A tryptophan, with its broad aromatic ring, sits on a strand in the binding site of YbeD, a proposed lipoate regulatory protein from Helicobacter. The binder is a nanobody, numbered sequentially along its chain rather than by an antibody scheme. All structures and outcomes here are computed predictions, untested by experiment.

Target sequence: MDSNKPQITYPTLWEYRLITDDPRALLEQLPQILGRQDYKADLNHMSTHGKYTSLQLCLEVQSQEERDRLFSALSTHAFVKWVL

Starting binder: EVQLVESGGGLVQPGGSLTLSCAASGFISSNNAMAWYRQAPGKKRELVAGILGPDIFLYMDSVKGRFTISRDNAKNSVYLQMNSLRAEDTAVYYCATISDPSKPYFDVWGQGTLVTVSS

Modelled complex:
């Protein structure tokens, strides 16, 4: 049996990678988007080209439902071009 | 439905070059994201480079300037040109894509191709 993705046990730290053309505005809006302030968001480890910036967002999630809800909130936001 | 096949791995000396290829077949997600990951023994799989739409390219900082990701839309393929290879680049390299654009993770993976950098 071949599985290339990990099984996920909650709670866990989860990483989203956010692609944005306005990183300062996105950072300012993250508490409202996430509904919490207990996260880390950094411009680190990855580079893009053109006008876009990559932000790493890391926070603890309690369930797949929460993980998916946060993905939906991030992916629909005007300052977020892509969520990974 | 979507299947990814990597090729181009092998044994190479430090400072050498390799080109990895990833051909996608079957139905392709409209999100158009494709990426290369790698995993060394005893380490977590890490994102190396990605194309996340027509004009968004990502590189991990340790490979920037040495690796170039590119895409041939007509062949539905993505490539990773790896130059100035170092021992730390030794890993199994995986090509990946996102089959469901509503989910925040790569869920379709190739079998991997081994790159070994040693003298």
């Amino acid at each position: 049996m071949d599985s290339n993705k990990p099984q996920i046990t909650y709670p866990t730290l989860w990483e989203y990678r956010l692609i944005t053309d306005d990183p300062r505005a996105l950072l300012e809006q993250l508490p409202q988007i996430l509904g919490r302030q207990d996260y880390k968001a950094d411009l680190n480890h990855m580079s893009t080209h053109g006008k876009y910036t990559s932000l790493q967002l890391c926070l603890e999630v309690q369930s797949q439902e929460e993980r998916d809800r946060l993905f939906s909130a991030l992916s629909t936001h005007a300052f977020v071009k892509w969520v990974l | 439905e979507v299947q990814l096949v990597e090729s181009g791995g092998g044994l190479v000396q430090p400072g050498g070059s390799l080109t990895l290829s990833c051909a996608a077949s079957g139905f392709i997600s409209s999100n158009n994201a494709m990426a290369w990951y790698r995993q060394a023994p005893g380490k977590k799989r890490e994102l190396v480079a990605g194309i996340l739409g027509p004009d968004i390219f990502l590189y991990m900082d340790s490979v920037k300037g040495r690796f170039t990701i590119s895409r041939d839309n007509a062949k539905n393929s993505v490539y990773l040109q790896m130059n100035s290879l170092r021992a730390e680049d030794t890993a199994v390299y995986y090509c990946a894509t996102i089959s469901d654009p509503s989910k925040p993770y790569f869920d379709v993976w190739g079998q991997g191709t081994l790159v070994t950098v040693s003298s």

That tryptophan is the target's Trp82. Each design is compared with the parent, the best binder so far, and replaces it only by improving on it.

## Design 1: Position 103

Is binding lost with Lys103 to Leu in the binder's CDR3 loop?

Prediction: No, predicted binding improves, and this becomes the parent. Lys103 only grazes target Phe71, and leucine only grazes target Trp82. The binder shifts, however: its Pro104 leaves target Phe71 for Ser75 and forms a backbone hydrogen bond with target Val83. This repositioning may matter more than leucine's own contact.

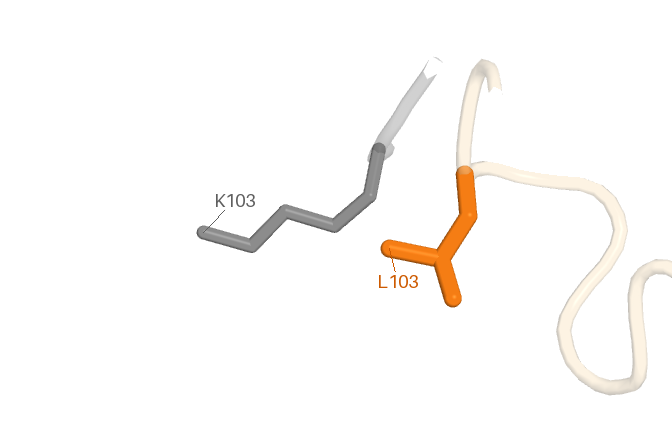
Lys103 to Leu, with the old binder overlaid on the new pose, the old side chain gray and the new orange; target residues, blue in other close-ups, are too distant to appear. These views use one predicted model apiece and draw its polar contacts as dashes; the description keeps to bonds found in a majority of the models.

## Design 2: Positions 58 and 104

How would you characterise the impact of Leu58 to Val in CDR2 and Pro104 to Lys in CDR3?

Prediction: The modelled bound state is stabilised, and both substitutions carry forward. Position 58 trades target Ile19 and Thr48 for Met46. Lys104 keeps the backbone bond to target Val83, rests against Lys81 instead of Ser75, and hydrogen-bonds to the target backbone at His77 and Val80. Its amino group can donate such bonds, as proline cannot, though either substitution could underlie the gain.

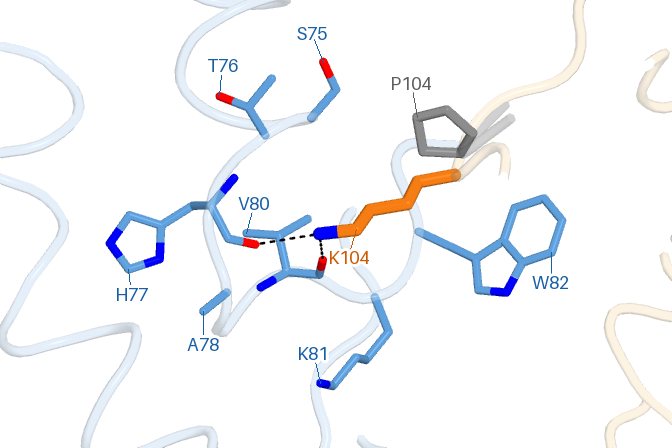
Pro104 to Lys, with target residues including His77, Val80 and Lys81.

## Design 3: Positions 33 and 103

In what direction, if any, would Ala33 to Phe in CDR1 and Leu103 to Tyr in CDR3 move binding?

Prediction: Steeply downward in the model. Phe33 lies against target Trp82, as alanine does, while Tyr103 loses leucine's faint touch on that ring. Added bulk may be unwelcome, but the contacts reveal no clear cause.

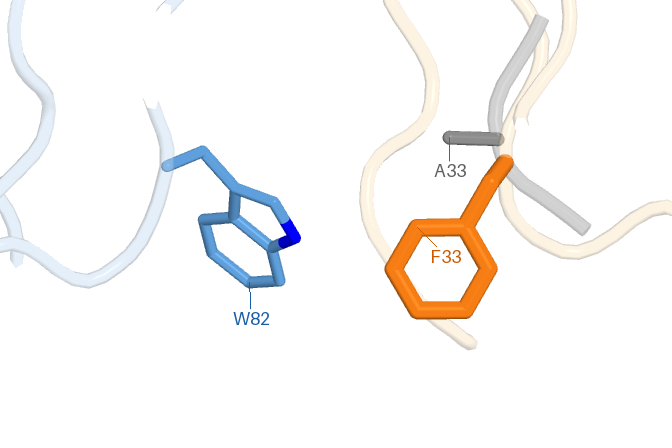
Ala33 to Phe beside target Trp82.

## Design 4: Positions 52 and 58

Is binding lost with Leu52 to Ala and Val58 to Leu, both in CDR2?

Prediction: Yes, predicted binding declines sharply. In the parent, Leu52 meets target Trp82 and Val58 meets target Met46; the variant cannot be placed reliably. Since earlier parents accommodate Leu58, losing the hydrophobic reach of Leu52 is the likelier cause.

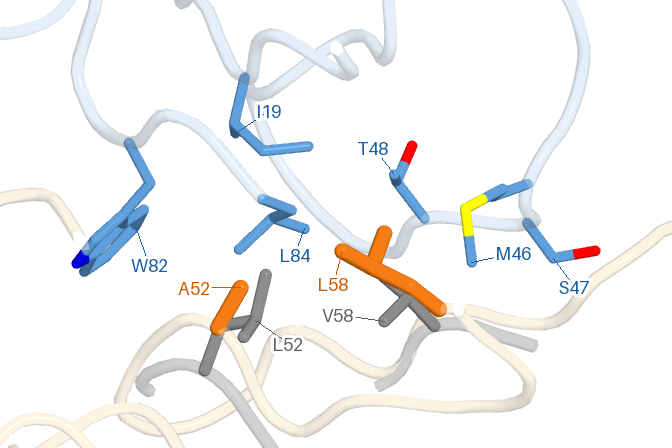
Leu52 to Ala and Val58 to Leu, with target Ile19, Met46, Trp82 and Leu84.

## Design 5: Positions 58 and 106

What happens to the bound state with Val58 to Asn in CDR2 and Phe106 to Asp in CDR3?

Prediction: The computed complex is greatly destabilised, with no dependable arrangement. Polar groups replace the nonpolar side chains against target Met46 and Trp82, respectively. Burying them is probably costly, but their effects cannot be separated.

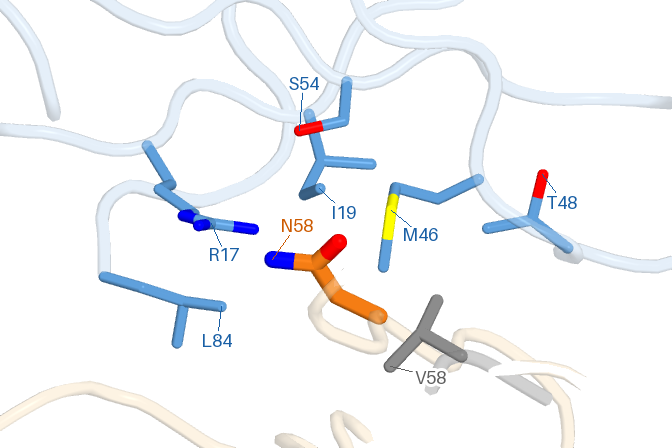
Val58 to Asn, with target residues including Met46 and Thr48.

## Design 6: Positions 52 and 58

Which way, if either, would Leu52 to Ile and Val58 to Glu move binding?

Prediction: Far downward, as modelled. The binder shifts, and Ile52 adds target Ile19 and Leu84 to its Trp82 contact. Glu58 exchanges target Met46 for a salt bridge with Arg17, a hydrogen bond to Ser54 and contact with Leu84. These attractive-looking interactions do not explain the decline.

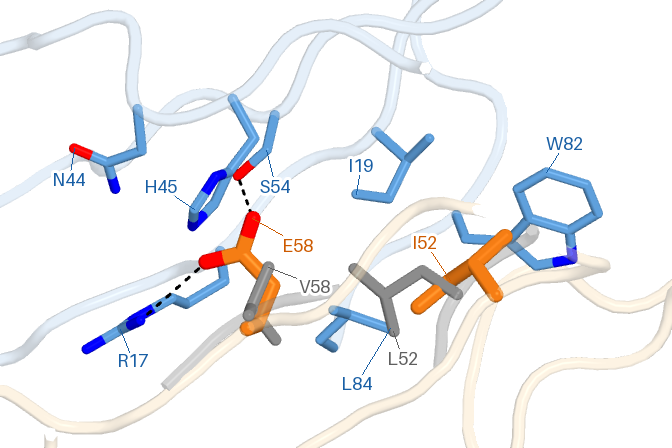
Leu52 to Ile and Val58 to Glu, with the old binder overlaid on the new pose near target Arg17, Ser54 and Trp82.

## Design 7: Position 52

Is binding lost with Leu52 to Ile alone?

Prediction: Yes, expected binding falls steeply. Isoleucine retains target Trp82 and adds Leu84. It matches leucine in size but branches nearer the backbone, suggesting that shape matters here beyond hydrophobicity.

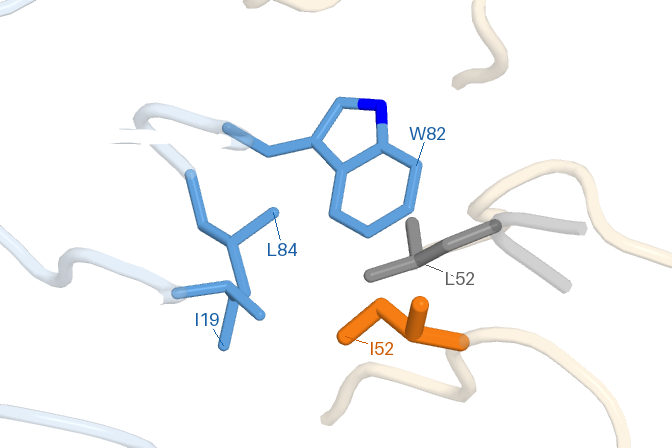
Leu52 to Ile, with target Ile19, Trp82 and Leu84.

## Design 8: Position 106

How does Phe106 to Arg affect the bound state?

Prediction: It is strongly destabilised in the model. Phenylalanine sits against target Trp82, whereas the arginine variant finds no convincing placement. Arginine can stack on tryptophan, but this spot appears to prefer an uncharged ring.

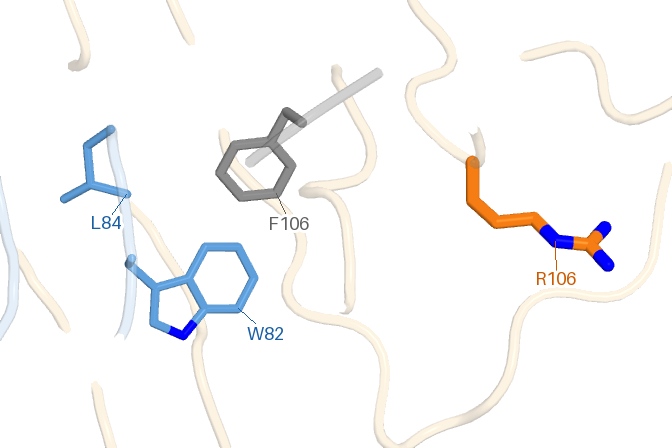
Phe106 to Arg, overlaid on the parent's pose beside target Trp82 and Leu84.

## Design 9: Positions 55 and 105

In what direction, if any, would Asp55 to Ser in CDR2 and Tyr105 to Thr in CDR3 move binding?

Prediction: Downward, as computed. Asp55 rests on target His49, while serine merely brushes His49 and Gly50. Thr105 keeps tyrosine's contact with target Phe71 and adds a hydrogen bond to the Val83 backbone. The smaller side chains may sacrifice more packing than new bonding repays.

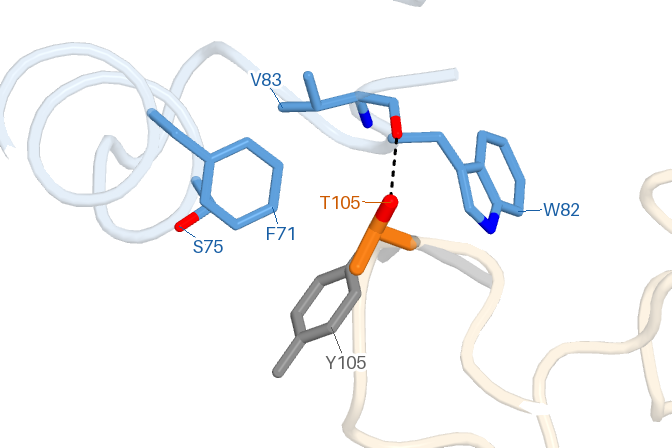
Tyr105 to Thr, with target Phe71, Ser75, Trp82 and Val83.

## Design 10: Positions 58 and 106

Is binding lost with Val58 to Tyr and Phe106 to Trp?

Prediction: Yes, predicted binding drops heavily, and no trustworthy complex emerges. The parent's residues already reach target Met46 and Trp82, respectively, so either enlargement could crowd the interface.

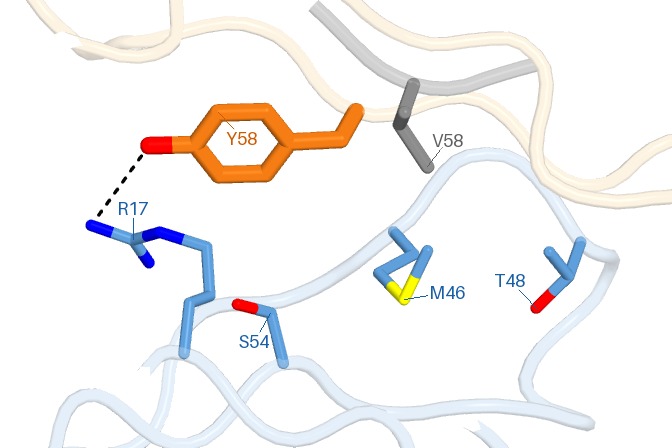
Val58 to Tyr, with target Arg17, Met46, Thr48 and Ser54.

## Design 11: Position 98

How would you characterise the impact of Ile98 to Asn in CDR3?

Prediction: The modelled bound state is stabilised, and Asn98 joins the parent. Both side chains touch target Trp82, so the contacts leave the gain unexplained. A compact amide may fit beside the ring better than branched isoleucine.

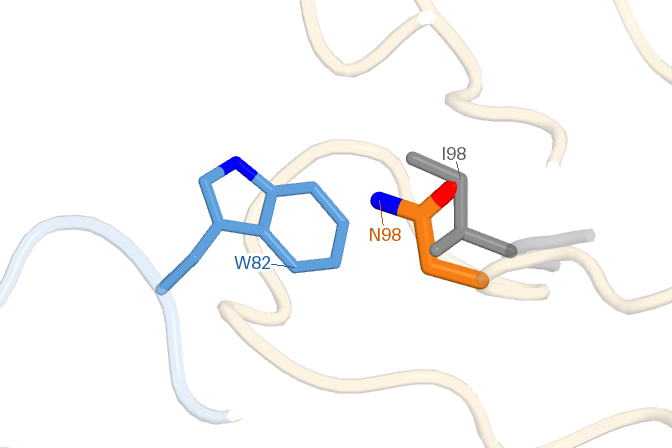
Ile98 to Asn beside target Trp82.

## Design 12: Positions 56 and 57

Which way, if either, would Ile56 to Leu and Phe57 to Trp in CDR2 move binding?

Prediction: Upward in the model, and both are kept. Leu56 preserves the contact with target Tyr52 and also reaches the hydrophobic Ile19. Either ring at position 57 only skims target Ser47, Thr48 and His49. Leucine's packing is a plausible explanation, though it is not tested alone.

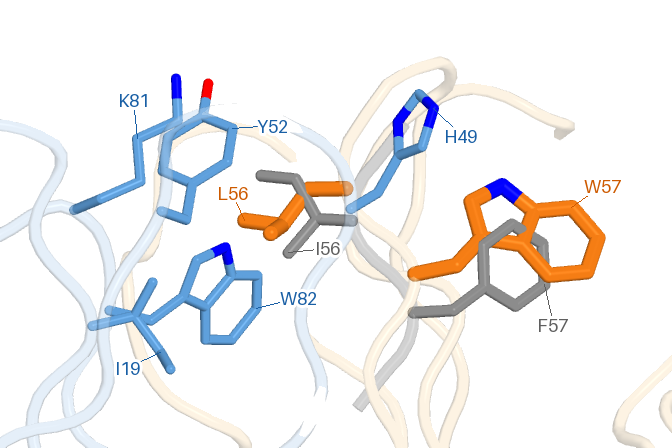
Ile56 to Leu and Phe57 to Trp, with target residues including Ile19, His49 and Tyr52.

## Design 13: Position 98

Is binding lost with Asn98 to Phe?

Prediction: Yes, computed binding declines greatly. Contact with target Trp82 persists, and binder Tyr105 even gains target Val83. Because asparagine outperforms both isoleucine and phenylalanine, position 98 seems to favor a small polar residue.

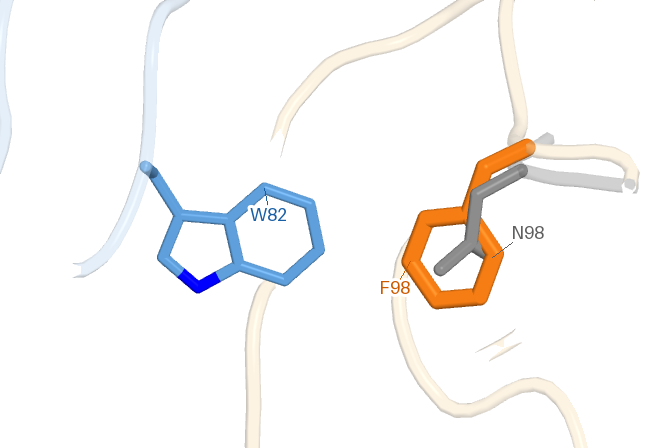
Asn98 to Phe beside target Trp82.

## Design 14: Positions 56 and 58

What happens to the bound state with Leu56 to Phe and Val58 to Asn?

Prediction: The modelled complex is severely destabilised. Phe56 adds target Thr48 to Ile19 and Tyr52, while position 58 moves from target Thr48, its partner in this parent, to Met46. Binder Asp61 loses a hydrogen bond to target Ser47. Crowding or a poorly satisfied amide could be disturbing the fit along this target loop.

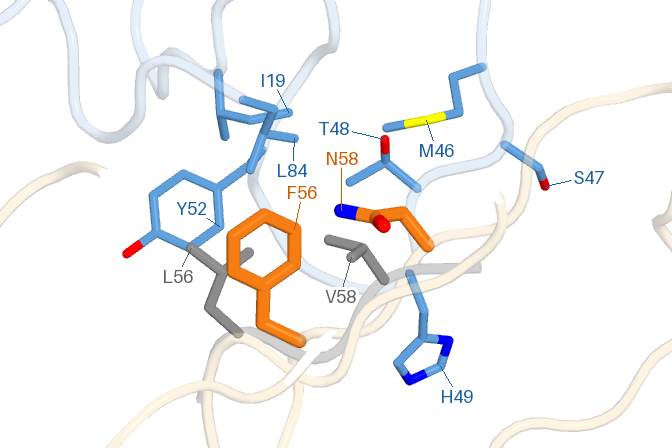
Leu56 to Phe and Val58 to Asn, with target Ile19, Met46, Ser47, Thr48 and Tyr52.

## Design 15: Position 105

In what direction, if any, would Tyr105 to Met move binding?

Prediction: Sharply downward, as modelled. Methionine still meets target Phe71, but its flexible chain may be a poor replacement for a rigid ring against that aromatic helix residue.

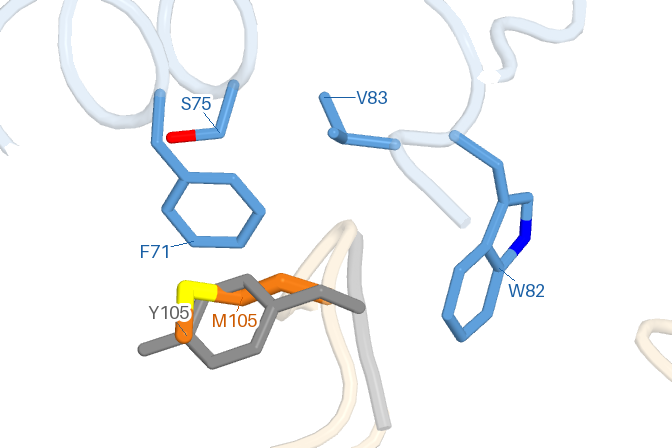
Tyr105 to Met, with target Phe71, Ser75, Trp82 and Val83.

## Design 16: Position 53

Is binding lost with Gly53 to Ser in CDR2?

Prediction: No, predicted binding is roughly preserved, and the parent stays. Neither residue engages the target consistently, which may explain the tolerance despite some rearranged contacts at binder Leu56 and Asp61.

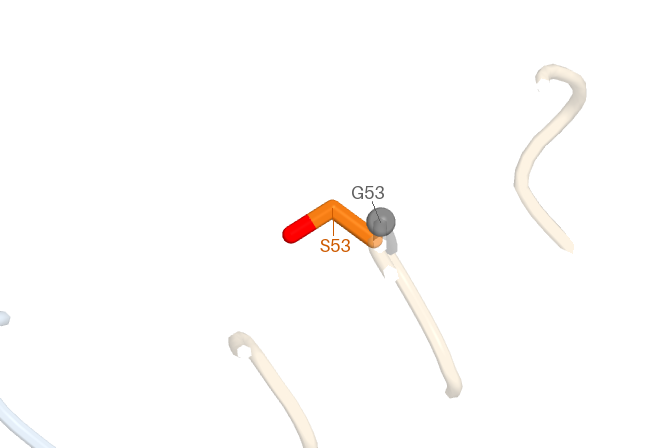
Gly53 to Ser, with no target residue near enough to draw.

## Design 17: Position 104

How does Lys104 to Leu affect the bound state?

Prediction: It is greatly destabilised in the model. Leucine keeps the contact with target Lys81 and the backbone bond to Val83, but loses the hydrogen bonds to the His77 and Val80 backbone. This points to lysine's amino group as the valuable feature.

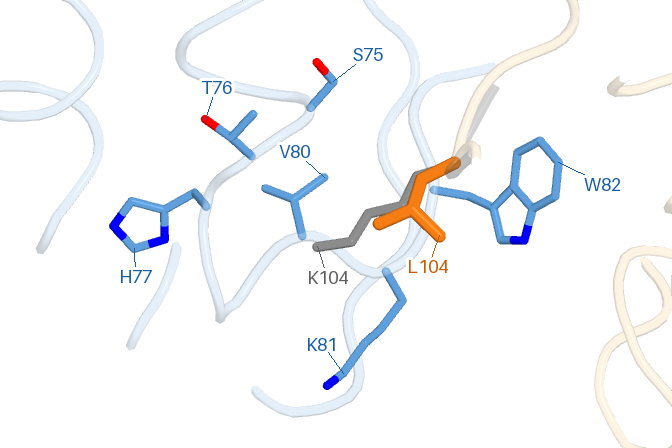
Lys104 to Leu, with target residues including His77, Val80 and Lys81.

## Design 18: Position 57

Which way, if either, would Trp57 to Gln move binding?

Prediction: Neither; expected binding stays about level, and Trp57 remains. Tryptophan brushes target Ser47, Thr48 and His49, and glutamine just Ser47 and Thr48. The ring therefore seems dispensable, supporting Leu56 as the likelier contributor in Design 12.

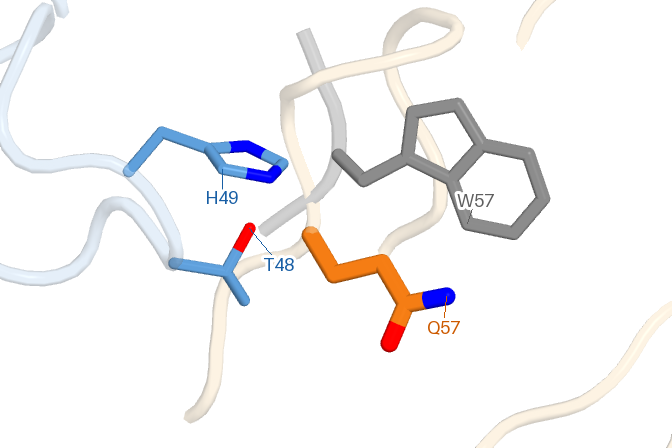
Trp57 to Gln, with target Thr48 and His49.

## The overall best

Design 12 is the best, with predicted binding far better than the start and a confidently modelled interface. It carries Ile56 to Leu, Phe57 to Trp, Leu58 to Val, Ile98 to Asn, Lys103 to Leu and Pro104 to Lys.

Final binder: EVQLVESGGGLVQPGGSLTLSCAASGFISSNNAMAWYRQAPGKKRELVAGILGPDLWVYMDSVKGRFTISRDNAKNSVYLQMNSLRAEDTAVYYCATNSDPSLKYFDVWGQGTLVTVSS

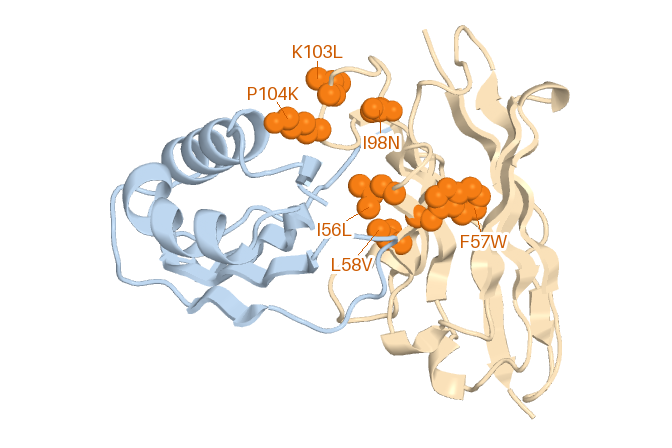
The final complex, with the target pale blue, the binder pale orange and side chains that differ from the start as orange spheres.

## What this target wants

The predictions favor a closely fitted surround for target Trp82: leucine at binder position 52, compact asparagine at 98 and phenylalanine at 106, with Ala33 alongside. They also favor lysine at 104, donating hydrogen bonds to the target backbone, and aromatic tyrosine at 105 against target Phe71.

In CDR2, the preferred combination is aliphatic: Leu56 against target Ile19 and Tyr52, and Val58 beside the target's Met46 to Thr48 loop, although neither position is varied alone. Binder Tyr59, Asp61 and Lys64, never substituted, hydrogen-bond to target Ser47. Binder positions 53 and 57 appear more forgiving.

The predictions argue against reshaping Leu52, putting bulk at 98 or charge at 106, and removing the amino group at 104 or the ring at 105. Around Trp82 especially, they favor a side chain of suitable shape over one that simply touches more of the target.